The target is odorant-binding protein 28 from Propsilocerus akamusi.

Target sequence: MLNNFVILLCIFGSTLAGPPPPECMEGTKTAKKFADCCKFPEVIDSGIFEKCEKDFPKPPMTGLPKGCCMSECVLNTTGILVNKVFDKAAAEKVLTTKLTTDAEKKIMKDALEYCVKESANMKKDFDDMAKGVAPGEVACNMISGFMIGCVHGQIYKNCPADKYSKDVADCVTIKSYVDKCGFLQP

Starting minibinder sequence: MTPDEAFDKIIERIRRRMEELFDRAQRTTDPEERKKLQRRYRILQFMLFALIWIYKYNPGFFLDLLQ

Predicted starting complex, target first:
Amino acid sequence: MLNNFVILLCIFGSTLAGPPPPECMEGTKTAKKFADCCKFPEVIDSGIFEKCEKDFPKPPMTGLPKGCCMSECVLNTTGILVNKVFDKAAAEKVLTTKLTTDAEKKIMKDALEYCVKESANMKKDFDDMAKGVAPGEVACNMISGFMIGCVHGQIYKNCPADKYSKDVADCVTIKSYVDKCGFLQP
Amino acid sequence: MTPDEAFDKIIERIRRRMEELFDRAQRTTDPEERKKLQRRYRILQFMLFALIWIYKYNPGFFLDLLQ
Repeated sequence: MLNNFVILLCIFGSTLAGPPPPECMEGTKTAKKFADCCKFPEVIDSGIFEKCEKDFPKPPMTGLPKGCCMSECVLNTTGILVNKVFDKAAAEKVLTTKLTTDAEKKIMKDALEYCVKESANMKKDFDDMAKGVAPGEVACNMISGFMIGCVHGQIYKNCPADKYSKDVADCVTIKSYVDKCGFLQP
Repeated sequence: MTPDEAFDKIIERIRRRMEELFDRAQRTTDPEERKKLQRRYRILQFMLFALIWIYKYNPGFFLDLLQ
């Protein structure tokens, strides 16, 4: 009975414009550790990141533009981004190629479906935020960074129990936090 | 500076921008402005995961961001 208010608030907190609970304001400090706790298979060859770093232009950039440009290069190089358009079917094929279990493939496919739906309402925001780059910075495709982040957030949230480091105390604490609070609250 | 320290500074800058968007969304009386601020907060939230993923594969990428 008492937990029904908390459960309802957590379910609808972002849709109701309510603030996250105070205990959920630690998300940014835990997000890096949480990614290390999930041993989900690597689905993109690490050589692609090295290639994109070498090919990446080096004008003055701040965090979001540089992250967006790296993400765009990675998705373009893998064939997931075609003519600046995110191809869900190509993403599904590329990102499941190295996955060996039906459970892992389902997690990836569900993440892709969720994230495509999430991005459908954000086109104007992507376009407007791309215009906000500082003079001399490169404006890159915002959807690439968004999709990489959204998919990985979903994978970490739904990390298979046998891939999660449940015998590491920090990972147990972080999992309880994420289950209660979701990801990356301010 | 280490790659970890560079990455943490970048995450903190984005977190501060997320806090600003959240605070503005709480203060505004315009429902359309609130919805926009909430969408942009969520976009930054997912962008943090993109940066975490890039860091996992290439920590050195972030050293040049703190010039």

All structures and binding effects described here are computed, and none is measured.

The first mutant changes the binder by p.Arg34Met and p.Arg40Asn, both in helix 2. Arg34 only grazes target Ala17, while Arg40 lies against target Met129 and forms salt bridges with Asp125 and Asp128. This variant is predicted to bind less tightly than the parent sequence, here the starting design, and is dropped. Met34 reaches target Gly18 and Pro19, Asn40 holds nothing steadily, and the binder shifts, taking its Ile43 off target Phe126 and Phe146. The rearrangement may be responsible, but neither mutation can be singled out.

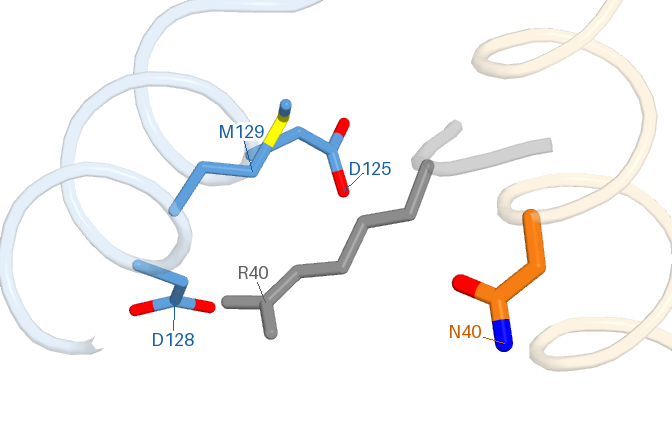
Binder p.Arg40Asn beside target Asp125, Asp128 and Met129, with the old side chain gray, the new one orange and target residues blue. Throughout, dashed lines are the polar contacts of just the one model drawn; the discussion ignores those that don't recur across predictions.

Further along helix 2 come p.Phe46Met and p.Ala50Glu. Phe46 rests on target Phe146, Gly149 and Cys150, and Ala50 on target Gly145 and Ile148. On the modeled evidence, this mutant may well bind more tightly, and it becomes the parent sequence. Met46 keeps the same partners, while Glu50 meets target Gly67 and Gly145 and hydrogen-bonds to Ser71. A flexible methionine may fit more easily, or the carboxylate may help by satisfying the serine hydroxyl.

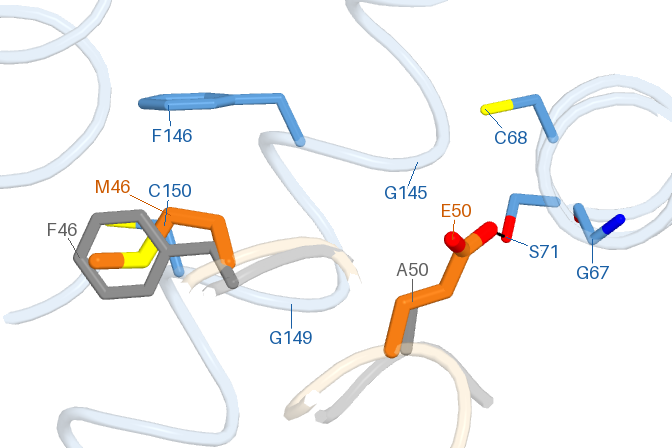
Binder p.Phe46Met and p.Ala50Glu with target Ser71, Gly145, Phe146, Gly149 and Cys150.

The next mutant combines p.Phe7Val in helix 1 with p.Lys36Glu, p.Met47Pro and p.Leu51Ile in helix 2. Phe7 leans on target Lys32, and Met47 nestles among target Leu64, Cys68, Met142, Gly145 and Phe146. Lys36 and Leu51 make only glancing contacts. As modeled, the set appears to impair binding severely and is discarded. Pro47 just brushes target Leu64, Val7 scarcely reaches target Lys32, the other two have no stable partner, and the pose moves. Proline is my main suspect, since it removes a well-packed side chain and tends to disrupt helices.

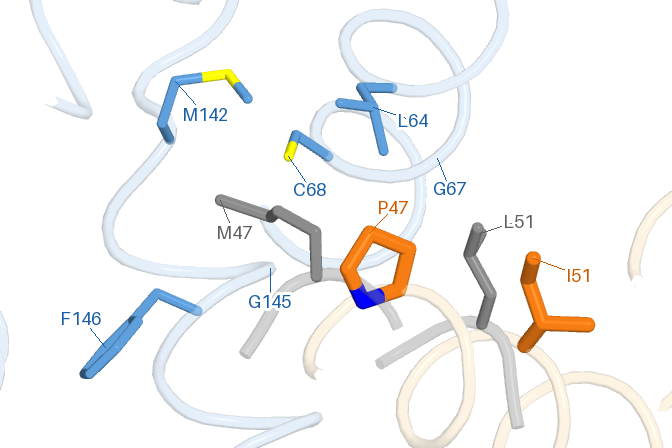
Binder p.Met47Pro and p.Leu51Ile near target Leu64, Gly67, Cys68, Met142 and Phe146.

Helix 1 then takes p.Asp4Trp, p.Arg15Lys, p.Met18Phe and p.Gln26Met. Arg15 contacts target Thr28 and Pro186, Asp4 and Met18 skim target Lys32 and Leu184 respectively, and Gln26 is free. With these mutations, predicted binding goes down, so the parent sequence stands. Trp4 settles on target Lys32 and Lys15 keeps target Thr28, but Phe18 and Met26 find no partner. The binder shifts, losing the salt bridge from its Asp8 to target Lys32. The added bulk perhaps disturbs the fit while offering little new packing.

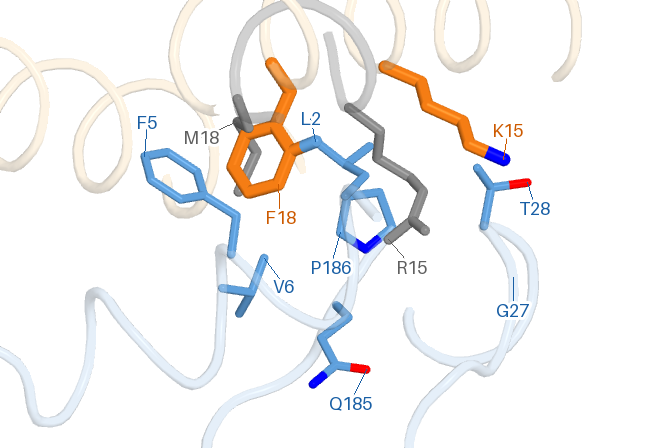
Binder p.Arg15Lys and p.Met18Phe near target Gly27, Thr28, Gln185 and Pro186.

In helix 2, p.Arg42Phe and p.Glu50Arg replace two charged residues. Arg42 pairs with target Glu118, and Glu50 holds the hydrogen bond to target Ser71. Against the parent sequence, this mutant ranks far lower for predicted binding and is not kept. Phe42 finds target Met122, Phe146 and Phe183, while Arg50 lies against target Gly67, Gly145 and Ile148 without the serine bond, in an altered pose. A long, positive side chain probably suits this largely nonpolar spot poorly, though Phe42 may share the blame.

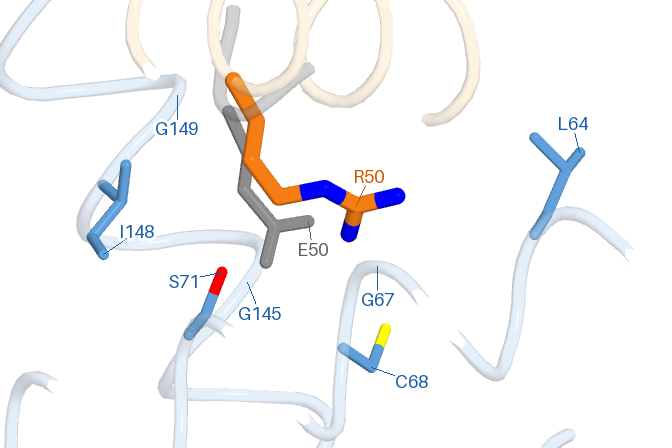
Binder p.Glu50Arg among target Gly67, Ser71, Gly145 and Ile148.

The mutations p.Gln26Tyr, p.Met47Phe, p.Lys56Gln and p.Asp64Leu span all three helices. Gln26 has no partner, Met47 fills the patch around target Met142 and Phe146, Lys56 pairs with target Glu42, and Asp64 grazes target Lys66. According to the structural model, the combination increases binding, making it the new parent sequence. Phe47 occupies much the same patch and adds target Pro65. Binder Tyr26, Gln56 and Leu64 meet target Pro19, Ala35 and Phe56, respectively. Broader nonpolar packing plausibly outweighs the lost salt bridge, but the credit belongs to the group.

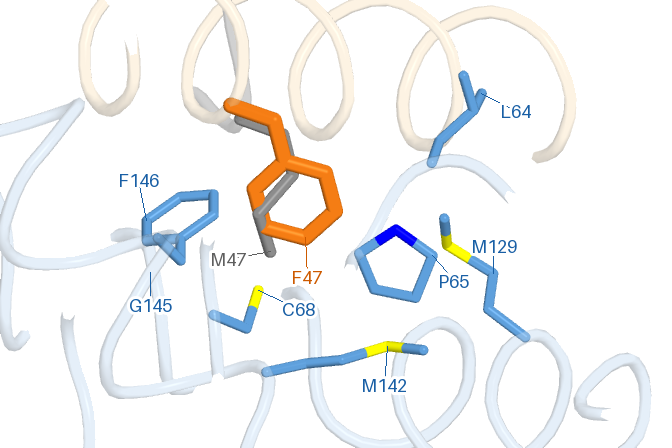
Binder p.Met47Phe among target Pro65, Cys68, Met142, Gly145 and Phe146.

Next are p.Arg15Glu in helix 1 and p.Ile43Leu in helix 2. Arg15 lies on target Thr28 and Lys29, and Ile43 on target Met122, Asp125, Phe126, Met129 and Phe146. The variant is expected to bind about as tightly as the parent sequence, which is retained. Glu15 keeps both neighbors despite the reversed charge, and Leu43 keeps target Phe126, Met129 and Phe146. Binder Glu19 gains a salt bridge to target Lys29 as binder Asp8 loses its own, so the changes may cancel.

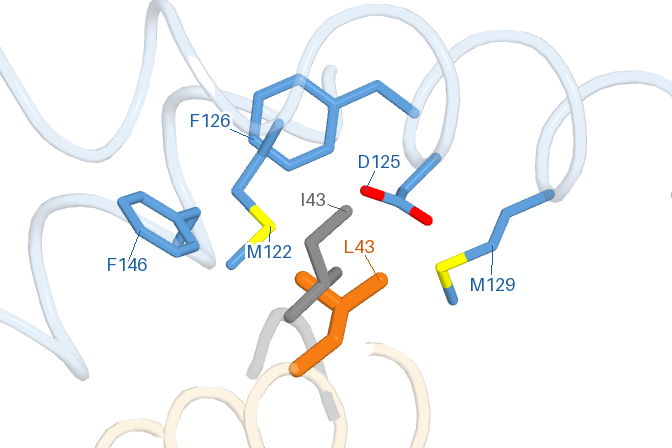
Binder p.Ile43Leu with target Met122, Asp125, Phe126, Met129 and Phe146.

Two helix 2 arginines change with p.Arg40Gln and p.Arg42Glu. Arg40 bridges to target Asp125 and Asp128, while Arg42 now rests on target Met122. By prediction, this mutant may well bind as tightly as the parent sequence, and it is not adopted. Gln40 loses steady contact, and Glu42 moves against target Gly182 and Phe183. The Arg40 salt bridges thus look dispensable, perhaps because water competes for these charges, and their loss alone is unlikely to explain the first mutant.

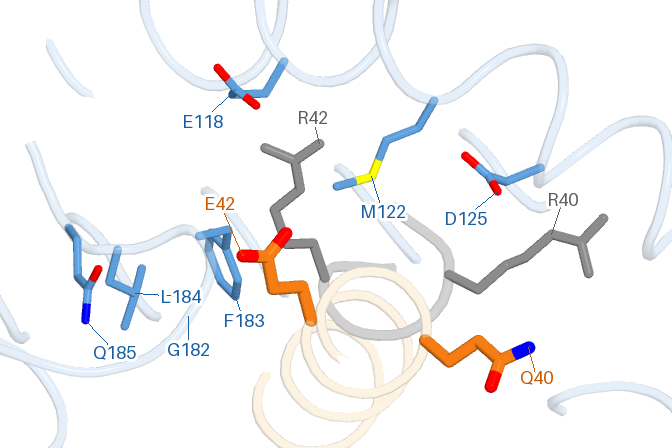
Binder p.Arg42Glu and p.Arg40Gln near target Glu118, Met122, Asp125, Gly182 and Phe183.

Another mutant pairs p.Ile14Thr in helix 1 with p.Leu64Tyr in helix 3. Ile14 touches the target's Leu64, and the binder's own Leu64 touches target Phe56. The modeled changes appear to leave binding unaffected, and the parent sequence stays. Thr14 has no lasting contact and Tyr64 only skims target Lys58, which suggests that both original hydrophobic contacts are peripheral.

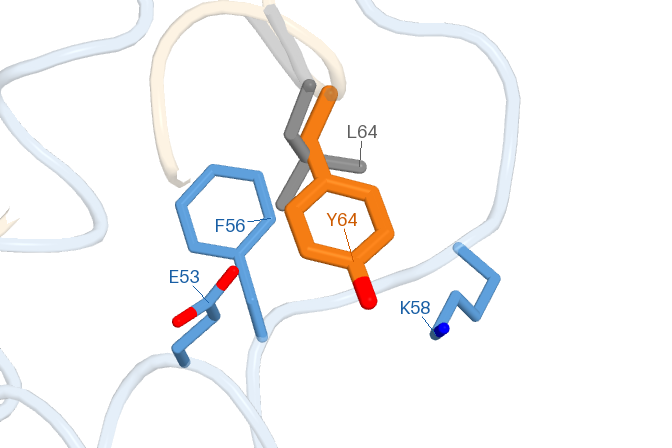
Binder p.Leu64Tyr beside target Glu53, Phe56 and Lys58.

Now p.Asp8Gln in helix 1 joins p.Arg40His, p.Gln45Trp and p.Trp53Tyr in helix 2. Asp8 pairs with target Lys32 and Arg40 with the two target aspartates. Gln45 hydrogen-bonds to target Tyr177, and Trp53 sits against target Val43, Ile148 and His152. With all four applied, computed binding stays flat, and none is carried forward. Gln8 makes only light contacts, His40 hydrogen-bonds to target Asp125, Trp45 lies on target Tyr177 and Cys181, and Tyr53 exchanges target Val43 for target Phe49. New aromatic packing may offset the missing salt bridges.

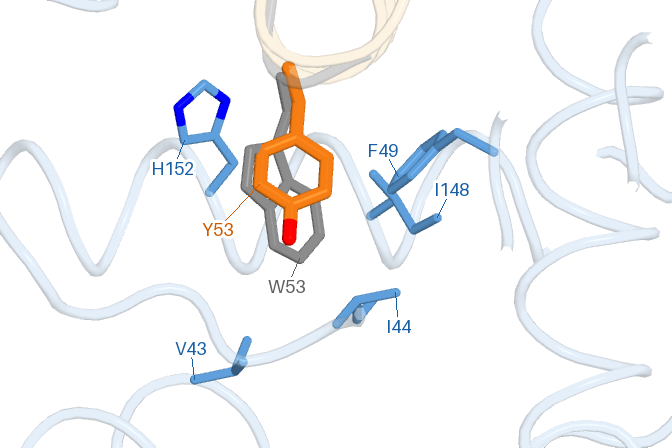
Binder p.Trp53Tyr among target Val43, Phe49, Ile148 and His152.

The following mutant carries p.Phe22His in helix 1 and p.Lys36Glu in helix 2. Phe22 covers target Pro19 and Pro20, while Lys36 hardly reaches target Asp125. It ranks level with the parent sequence for predicted binding and is set aside. His22 contacts target Pro20, Pro22, Cys24 and Met25 and hydrogen-bonds to the Pro21 backbone, while Glu36 is unengaged. Binder Arg39 and Arg40 lose some packing, possibly balancing those gains.

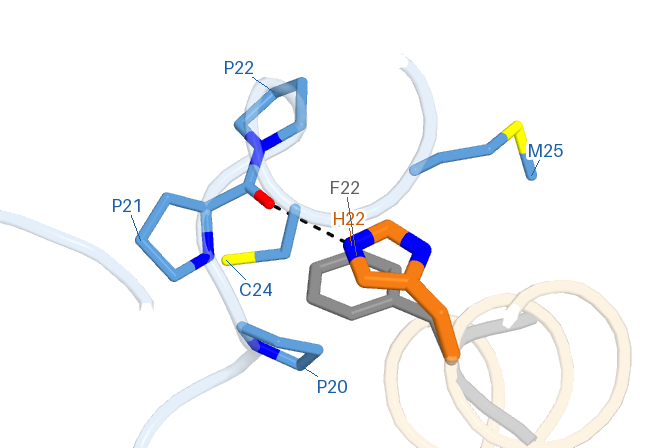
Binder p.Phe22His near target Pro20, Pro21, Pro22, Cys24 and Met25, with the old binder superimposed on the new pose.

Back in helix 2, the mutations are p.Phe47Leu and p.Glu50Gln. Phe47 contacts target Pro65, Cys68, Met142, Gly145 and Phe146, and Glu50 hydrogen-bonds to target Ser71 and the Cys68 backbone. The model has binding essentially unchanged, so the parent sequence remains. Leu47 keeps only target Cys68 and Gly145, while Gln50 preserves both hydrogen bonds. In this background, apparently, neither the ring at 47 nor the negative charge at 50 is required.

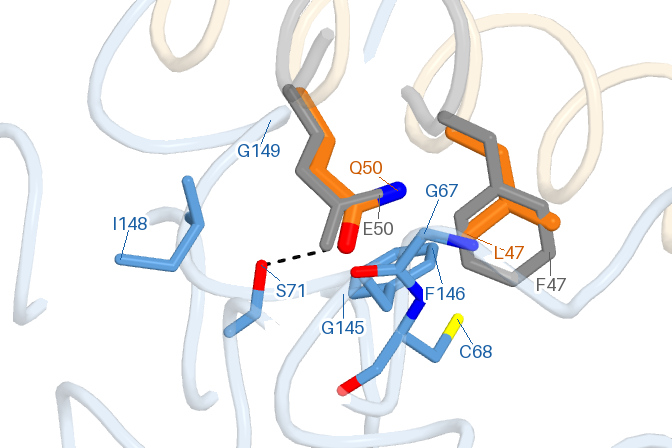
Binder p.Glu50Gln and p.Phe47Leu with target Cys68, Ser71, Gly145, Phe146 and Ile148.

Then p.Phe22Ile in helix 1 accompanies p.Arg40Lys, p.Glu50Ala and p.Tyr57Phe in helix 2. Phe22, Arg40 and Glu50 engage the target's prolines, aspartates and Ser71 as before, and Tyr57 hydrogen-bonds to the backbone of target Val43 and Ile44. Predicted affinity is about that of the parent sequence, which is kept. Ile22 touches target Pro20 and Met25, Lys40 disengages, Ala50 retains only target Ile148, and Phe57 stays on target Glu42, Ser46 and Phe49. New hydrogen bonds from binder Tyr41, Arg42 and Gln45 may compensate for those lost, but the Ser71 bond does not seem essential.

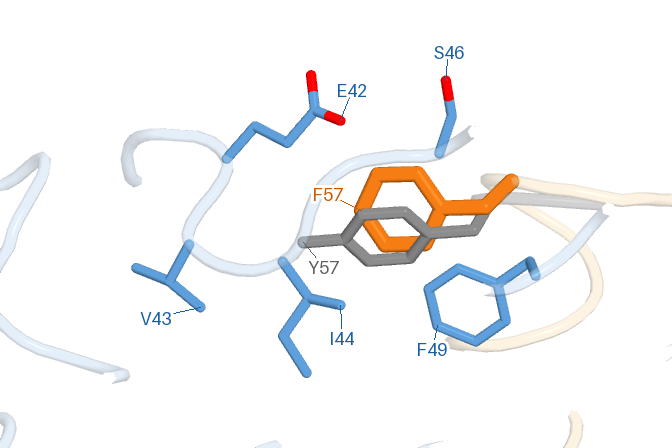
Binder p.Tyr57Phe beside target Glu42, Val43, Ile44, Ser46 and Phe49.

A further mutant combines p.Tyr26His in helix 1 with p.Trp53Tyr in helix 2. Tyr26 rests on target Pro19, and Trp53 on target Val43, Ile148 and His152. As computed, it may well match the parent sequence in binding, and does not replace it. His26 lets go of the target, while Tyr53 again meets target Phe49, Ile148 and His152. Most simply, the proline contact counts for little and either aromatic residue serves at 53.

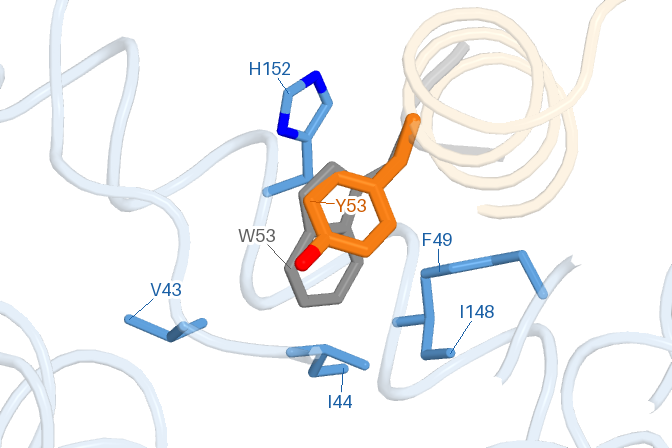
Binder p.Trp53Tyr with target Val43, Ile44, Phe49, Ile148 and His152.

The mutation p.Trp53Tyr also appears with p.Asn58Lys, in the loop after helix 2. Trp53 has the same partners, and Asn58 hydrogen-bonds to target Glu53. In the model, this pair appears to enhance binding, and the mutant becomes the parent sequence. Tyr53 takes its familiar place, while Lys58 lies along target Phe49 and forms salt bridges with target Glu50 and Glu53. Since the other Tyr53 mutants are neutral, the lysine's match to this acidic patch is the likelier cause, although it is never tested alone.

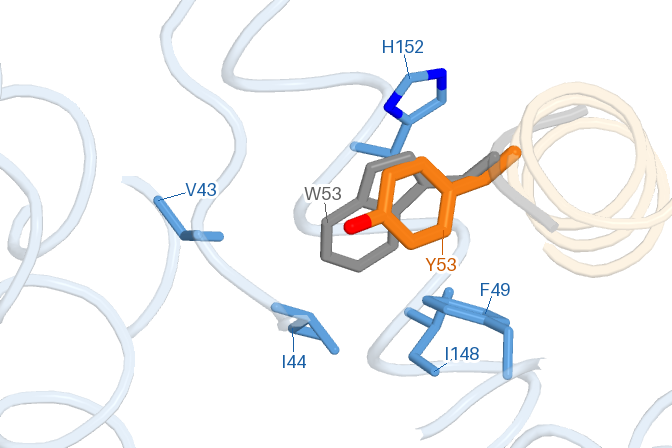
Binder p.Trp53Tyr near target Val43, Phe49, Ile148 and His152.

That mutant is the best design overall and is predicted, with a confidently modeled interface, to bind far better than the start. It carries p.Gln26Tyr, p.Phe46Met, p.Met47Phe, p.Ala50Glu, p.Trp53Tyr, p.Lys56Gln, p.Asn58Lys and p.Asp64Leu.

Final sequence: MTPDEAFDKIIERIRRRMEELFDRAYRTTDPEERKKLQRRYRILQMFLFELIYIYQYKPGFFLLLLQ

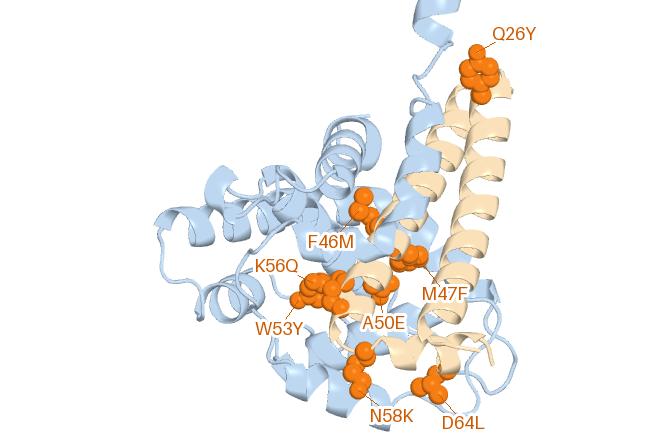
The whole final complex, with the target pale blue, the binder pale orange and side chains that differ from the start as orange spheres.

The predictions favor an interface carried by binder helix 2, with hydrophobic side chains at 43, 46 and 47 against the surface around target Phe146. Isoleucine or leucine serves at 43, methionine at 46, and phenylalanine or leucine at 47. Binder position 50 accepts glutamate or glutamine, which reach target Ser71, and tolerates alanine in combination with other changes. Aromatic residues suit binder positions 53 and 57 near target Phe49, and lysine at 58 complements target Glu50 and Glu53. Binder Phe49 and Phe61 add packing but are never varied, while positions 14, 22, 26 and 64 look more forgiving. The changes to avoid are proline at 47 and arginine at 50 together with phenylalanine at 42, each found in a mutant with a displaced pose and much weaker predicted binding.